User: The target is an EfeO-type cupredoxin-like domain-containing protein from Azospirillum.

Target sequence: MIQRPATLLTPSILAFTLLLAGCGAGTDLAQRPPPGYVGDVAARVSAVDWAQARPVTVQLDEFQFQPDRLAFERGTPYRLTLENRGTVAHTFTSEGFFKAIAVRRVTTAQGAVETPALVNLEIPAGQTDVVEFVPVEAGTYDLACHEPLHSSFGMTGTITVR

Starting binder: MKEKDIKLNITREELIDLLKKNGFYDIEISEDSISAKADKGDNYIEFEFIVDKKGILFKNIYEKPKEKKQ

All structures and outcomes here are computed predictions, with nothing measured in a lab.

How would binding to the target shift if the binder took on D39L/K40N/F47V?

Advisor: It would likely weaken sharply, so the starting design stays. On binder strand 2, K40 forms salt bridges with target E122 and E147, while D39 only grazes target G22. On strand 3, F47 rests against target L149 and F153. The variant cannot be placed reliably. Losing the positive charge or the ring could be responsible, but the edits' effects cannot be separated.

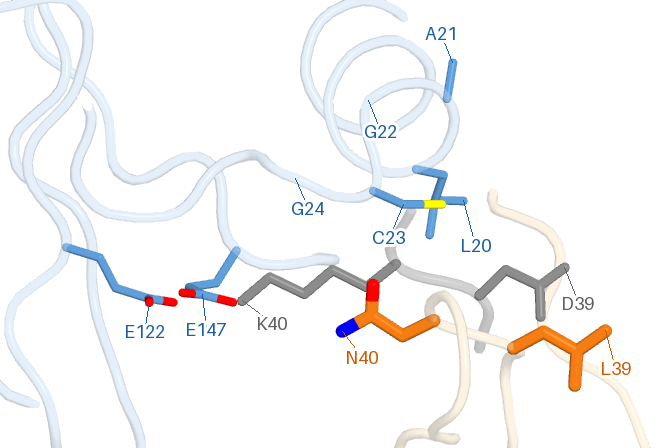
Binder edits K40N and D39L near target G22, E122 and E147, with old side chains in gray, new ones in orange and target residues in blue. Only one of the repeated predictions is pictured each time, with dashes for its possible hydrogen bonds; the text counts only contacts that most of the models share.

User: What does F58P do to affinity for the target?

Advisor: It greatly reduces predicted affinity and is dropped. F58, on binder strand 4, lies against target E62 and F63, and with proline no dependable binding arrangement emerges. Proline lacks the backbone NH used in strand pairing, so it may disturb the sheet itself.

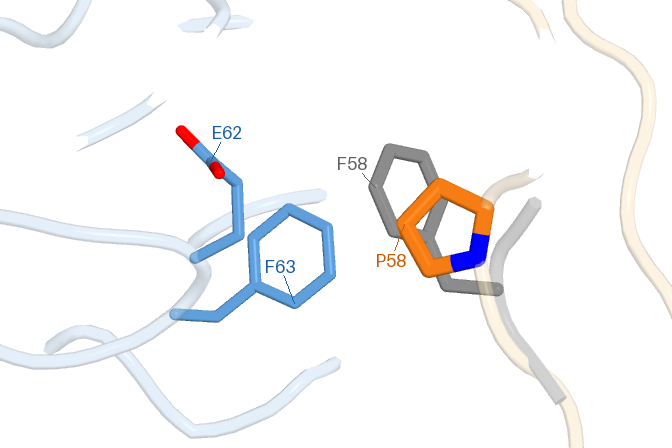
F58P laid onto the earlier design's pose, beside target E62 and F63.

User: Is F24W likely to make the binder stickier toward the target?

Advisor: No, likely far less sticky, so F24 stays. This binder loop residue touches target L149, whereas the tryptophan variant has no convincing placement. The larger double ring may not fit the available space.

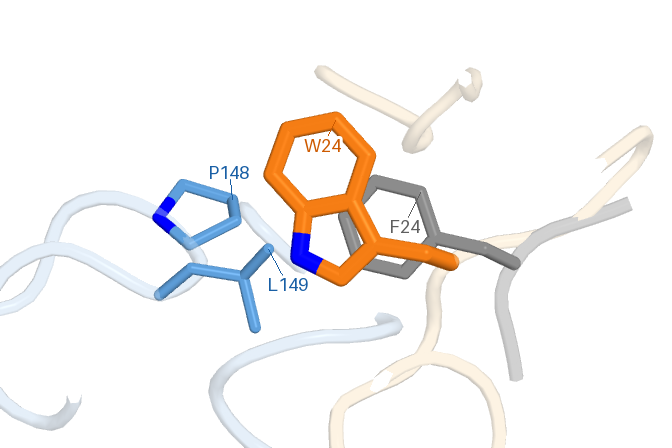
F24W overlaid on the earlier design's pose, with target P148 and L149.

User: How would binding shift with I61M?

Advisor: It would probably strengthen, making this the best design so far. On binder strand 4, I61 contacts target F63 and V88. Methionine keeps only V88, but the binder shifts and its F47 now reaches target P148. A flexible, unbranched side chain may let the sheet settle more comfortably against the target.

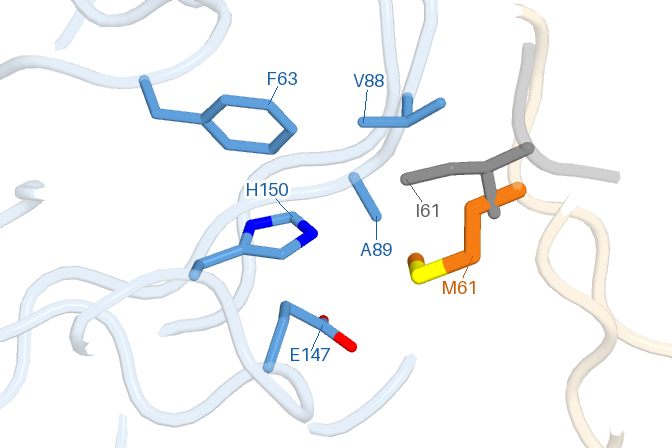
I61M among target F63, V88, A89, E147 and H150.

User: With I61M carried forward, what does L8V do to affinity?

Advisor: It is predicted to reduce it, so L8 stays. From binder strand 1, leucine spans target F63 and F153. Valine retains only F153, and the binder moves. It seems too short to bridge these rings.

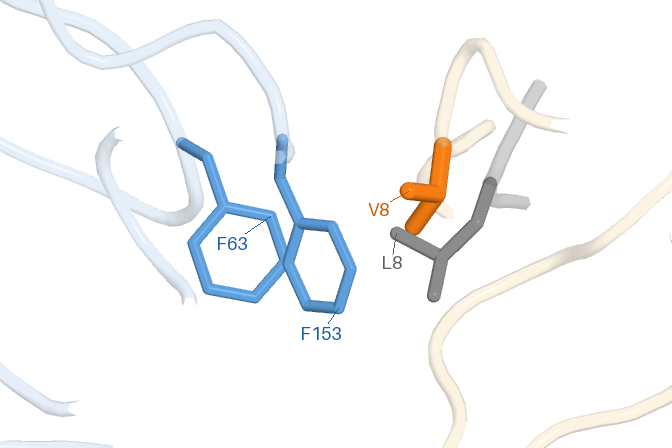
L8V beside target F63 and F153.

User: Is L8I likely to make the binder stickier?

Advisor: No, likely about unchanged, and the edit is not kept. Like leucine, isoleucine reaches target F63 and F153. Alongside the valine result, this suggests that size matters more here than where the side chain branches.

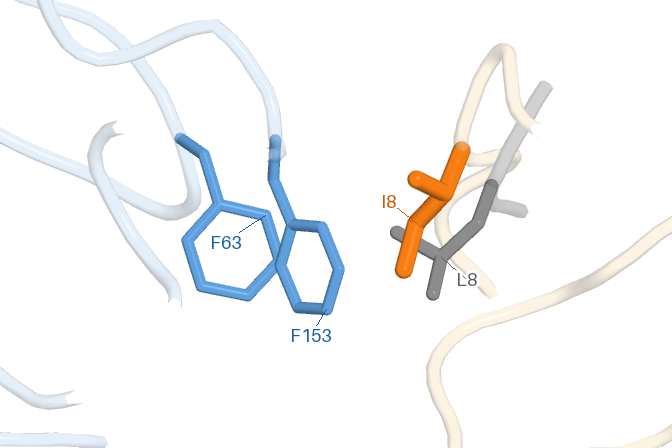
L8I beside target F63 and F153.

User: How would binding respond to N60H?

Advisor: It would probably not shift, so N60 remains. On binder strand 4, asparagine only brushes target V88, and histidine makes no lasting contact with the target. There appears to be little to gain or lose from this swap.

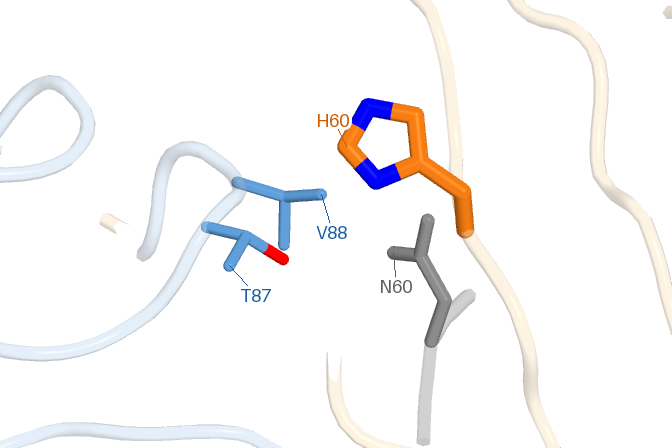
N60H near target T87 and V88.

User: What does L18Y do to affinity?

Advisor: It lowers predicted affinity steeply and is discarded. L18, on binder helix 1, sits against target L149 and S152. Tyrosine contacts target P148 and L149 and hydrogen-bonds to the P148 backbone, but with the binder docked differently. The bulky ring may be incompatible with the earlier arrangement, at a cost the new hydrogen bond does not repay.

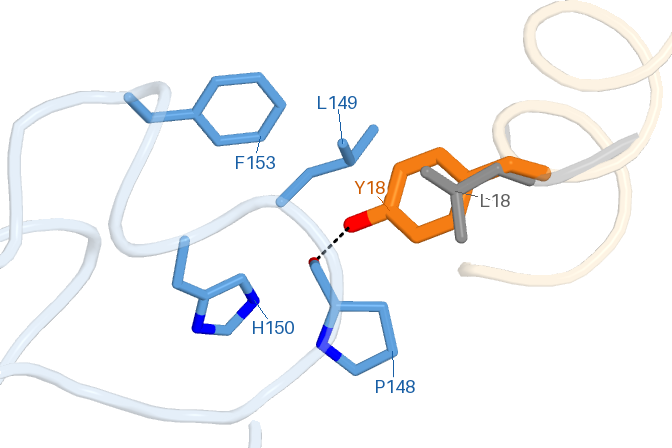
L18Y with the old binder laid onto the new pose, near target P148, L149, H150 and F153.

User: Is M61T likely to make the binder stickier?

Advisor: No, likely much less sticky, so M61 stays. Methionine leans on target V88, while the threonine variant finds no reliable position. Threonine is shorter and more polar than methionine, and smaller than the original isoleucine, so it probably covers this nonpolar spot poorly.

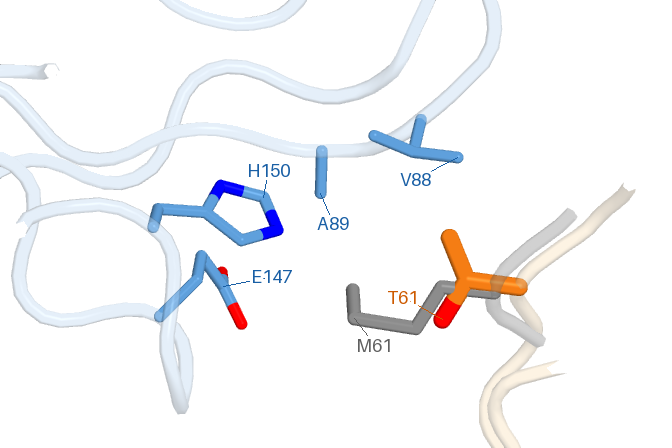
M61T laid onto the earlier design's pose, with target V88, A89, E147 and H150.

User: How would binding shift if the binder took on F47Y?

Advisor: It would probably strengthen, and this becomes the best design so far. Binder F47 contacts target P148, L149 and F153. Tyrosine still lies against L149 and F153, and adds hydrogen bonds to target H150 and the backbone of P148. The likely advantage is that its hydroxyl finds polar partners while the ring goes on covering nonpolar surface.

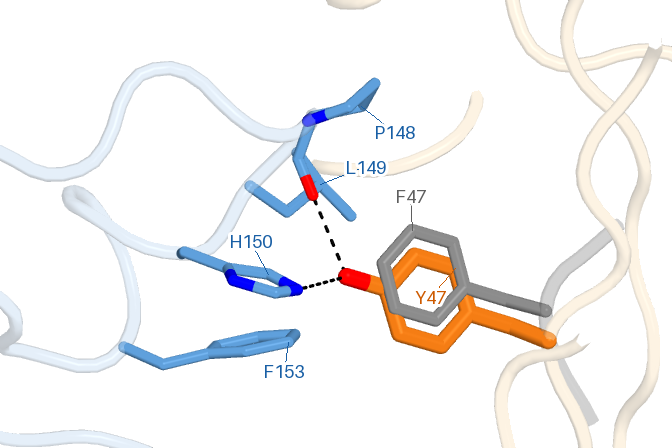
F47Y with target P148, L149, H150 and F153.

User: With F47Y carried forward, what does Y47P do to affinity?

Advisor: It is predicted to reduce it severely, so Y47 stays. Proline keeps no stable target contact, giving up tyrosine's hydrogen bonds and ring packing. The binder also shifts, and its I6 loses target E62. Proline may additionally distort strand 3.

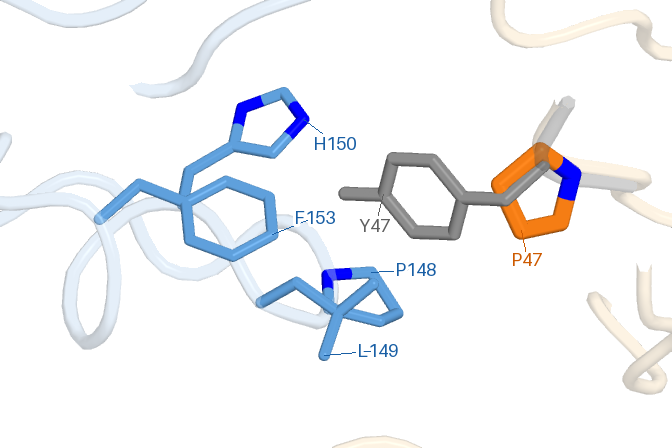
Y47P with target P148, L149, H150 and F153.

User: Is L8F likely to make the binder stickier?

Advisor: No, likely far less sticky, and L8 is retained. Phenylalanine touches target F63 and F153 just as leucine does, and binder I6 even gains contact with F63. The contacts do not explain the drop, though crowding by the larger ring is possible.

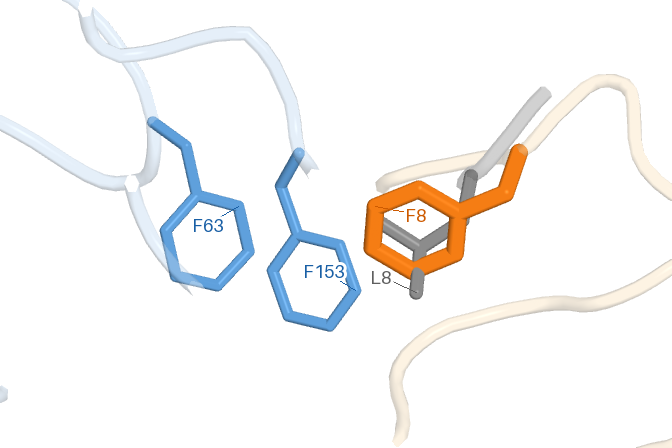
L8F beside target F63 and F153.

User: How would binding shift with L19M/I45L/F58V?

Advisor: It would probably strengthen, giving a new best design so far. On binder helix 1, residue 19 only skims target L149 before and after. On strand 3, residue 45 keeps its contact with target P148. On strand 4, V58 holds target F63 but gives up E62. Elsewhere, binder I10 gains target F153 and binder M61 gains target F63, while binder Y47 loses F153. The benefit may come from this broader repacking, and no single edit can be credited.

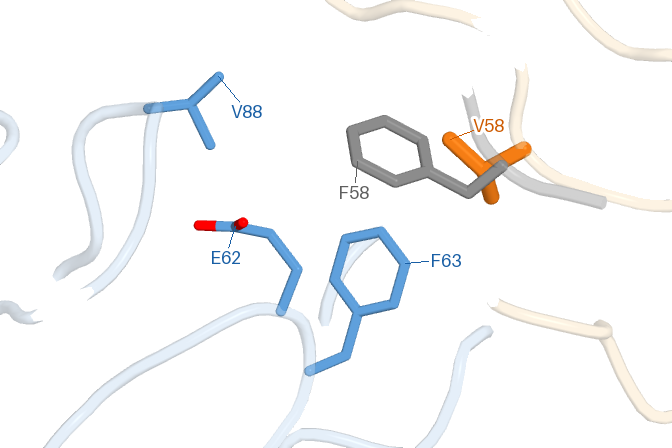
F58V near target E62, F63 and V88.

User: Building on that design, what does I6L/L45V/E63M do to affinity?

Advisor: It cuts predicted affinity sharply, and none of these edits is kept. Beforehand, I6 on binder strand 1 contacts target E62 and F63, binder L45 meets target P148, and E63 on binder strand 4 just grazes target A89. The variant has no trustworthy docked structure. Reshaping residue 6 or shortening residue 45 might loosen the fit, but the cause is unresolved.

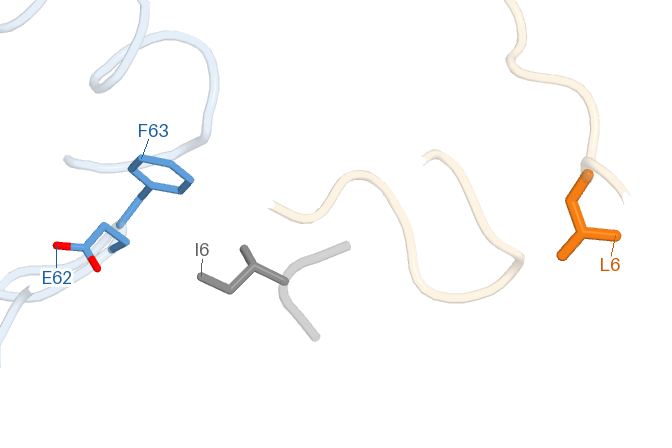
I6L overlaid on the earlier design's pose, beside target E62 and F63.

User: Is K7P/F24L/M61L likely to make the binder stickier?

Advisor: No, likely about as sticky, so the best design so far stands. Residue 7, on binder strand 1, has no persistent target contact in either form. Binder L24 keeps target L149 but loses P148, and binder L61 keeps target F63 and V88 but loses E62. As the binder shifts, its A38, L45 and Y47 pick up target P148, V88 and F153, respectively. These gains may offset the losses.

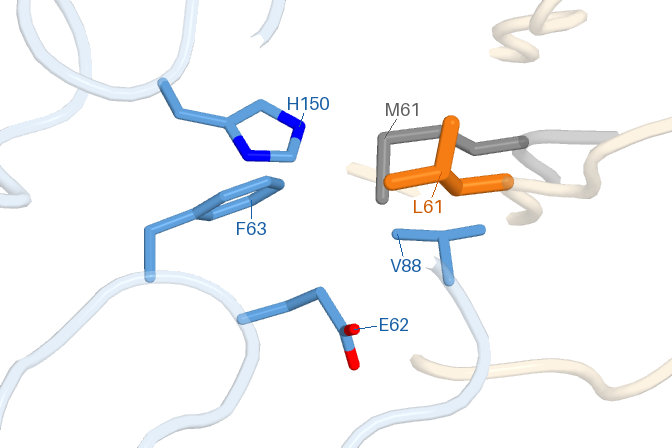
M61L among target E62, F63, V88 and H150.

User: How would binding change with K64R?

Advisor: It would probably not change, and the edit is left out. Neither side chain steadily engages the target from this position on binder strand 4, and the swap preserves the positive charge.

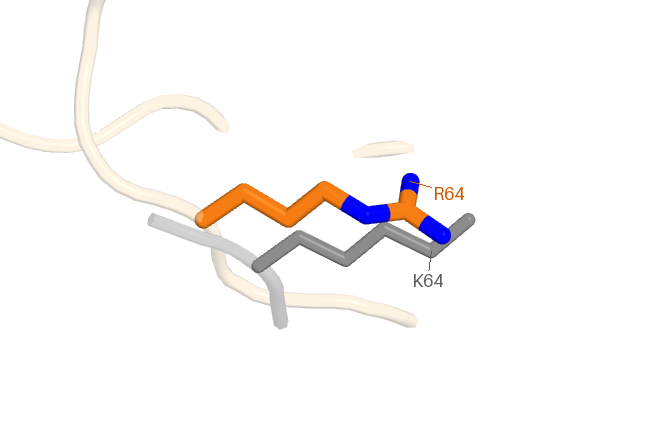
K64R, with no target residue close enough to be drawn.

User: What does Y62E do to affinity?

Advisor: It is expected to leave it about the same, so binder Y62 stays. Neither tyrosine nor glutamate holds a target contact at this strand 4 position, which may be why such a different side chain is tolerated. Next door, binder M61 trades target V88 for H150 with no evident net effect.

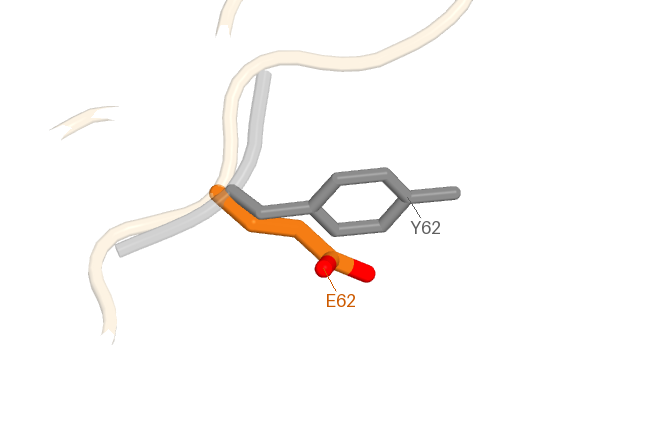
Y62E, with no target residue near enough to be shown.

User: Is M19S likely to make the binder stickier?

Advisor: No, likely much less sticky, so M19 stays. Methionine only brushes target L149, and serine has no consistent target contact. Yet the binder moves: its Y47 gains target F153 but loses the hydrogen bond to the P148 backbone, its V58 loses target F63, and its M61 loses target V88. A sizeable nonpolar residue here, whether leucine or methionine, may brace helix 1 within the binder and so position the residues that do meet the target.

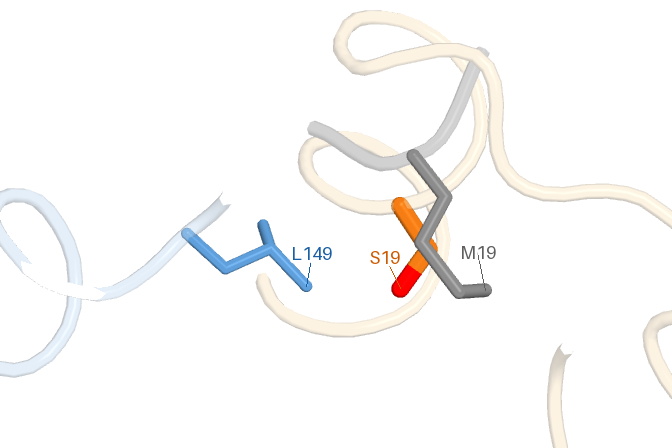
M19S near target L149.

User: Which design is best overall, and what does this target want from a binder?

Advisor: The best carries L19M/I45L/F47Y/F58V/I61M. It is predicted to bind far better than the start, with a confidently modelled interface.

Final sequence: MKEKDIKLNITREELIDLMKKNGFYDIEISEDSISAKADKGDNYLEYEFIVDKKGILVKNMYEKPKEKKQ

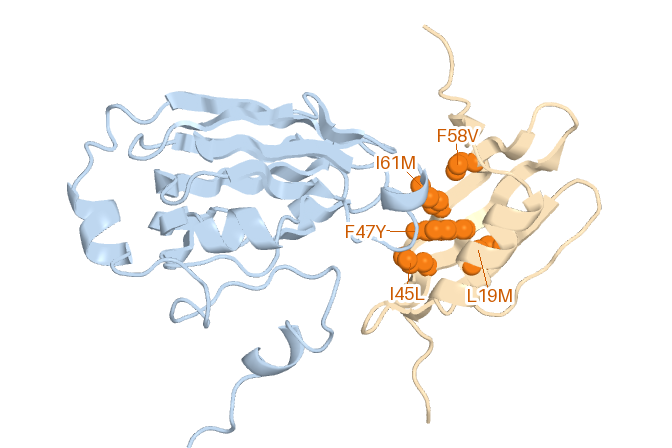
The whole final complex, with the target in pale blue, the binder in pale orange and side chains that differ from the start as orange spheres.

The predictions favor a closely fitted nonpolar surface with a few polar anchors. Binder I6, L8, V58 and M61 gather around target F63, with M61 also reaching target V88. Binder L8, I10, L15 and F49 cover target F153, while binder L18, N22, F24 and L45 line the target stretch containing P148, L149 and S152.

The clearest anchor is tyrosine at binder position 47, hydrogen-bonded to target H150 and the P148 backbone. Binder K40 pairs with target E122 and E147, which suggests keeping a positive charge there, although no variant tests it alone. Among the binder's nonpolar sites, the predictions favor leucine or isoleucine at 8, methionine at 61, with leucine possibly acceptable, and a substantial side chain such as methionine or leucine at 19. The swaps tried at binder positions 60, 62 and 64 make little difference.

They disfavor larger rings at binder positions 8, 18 and 24, a shorter side chain at 8, small polar residues at 19 and 61, and proline at strand positions 47 and 58.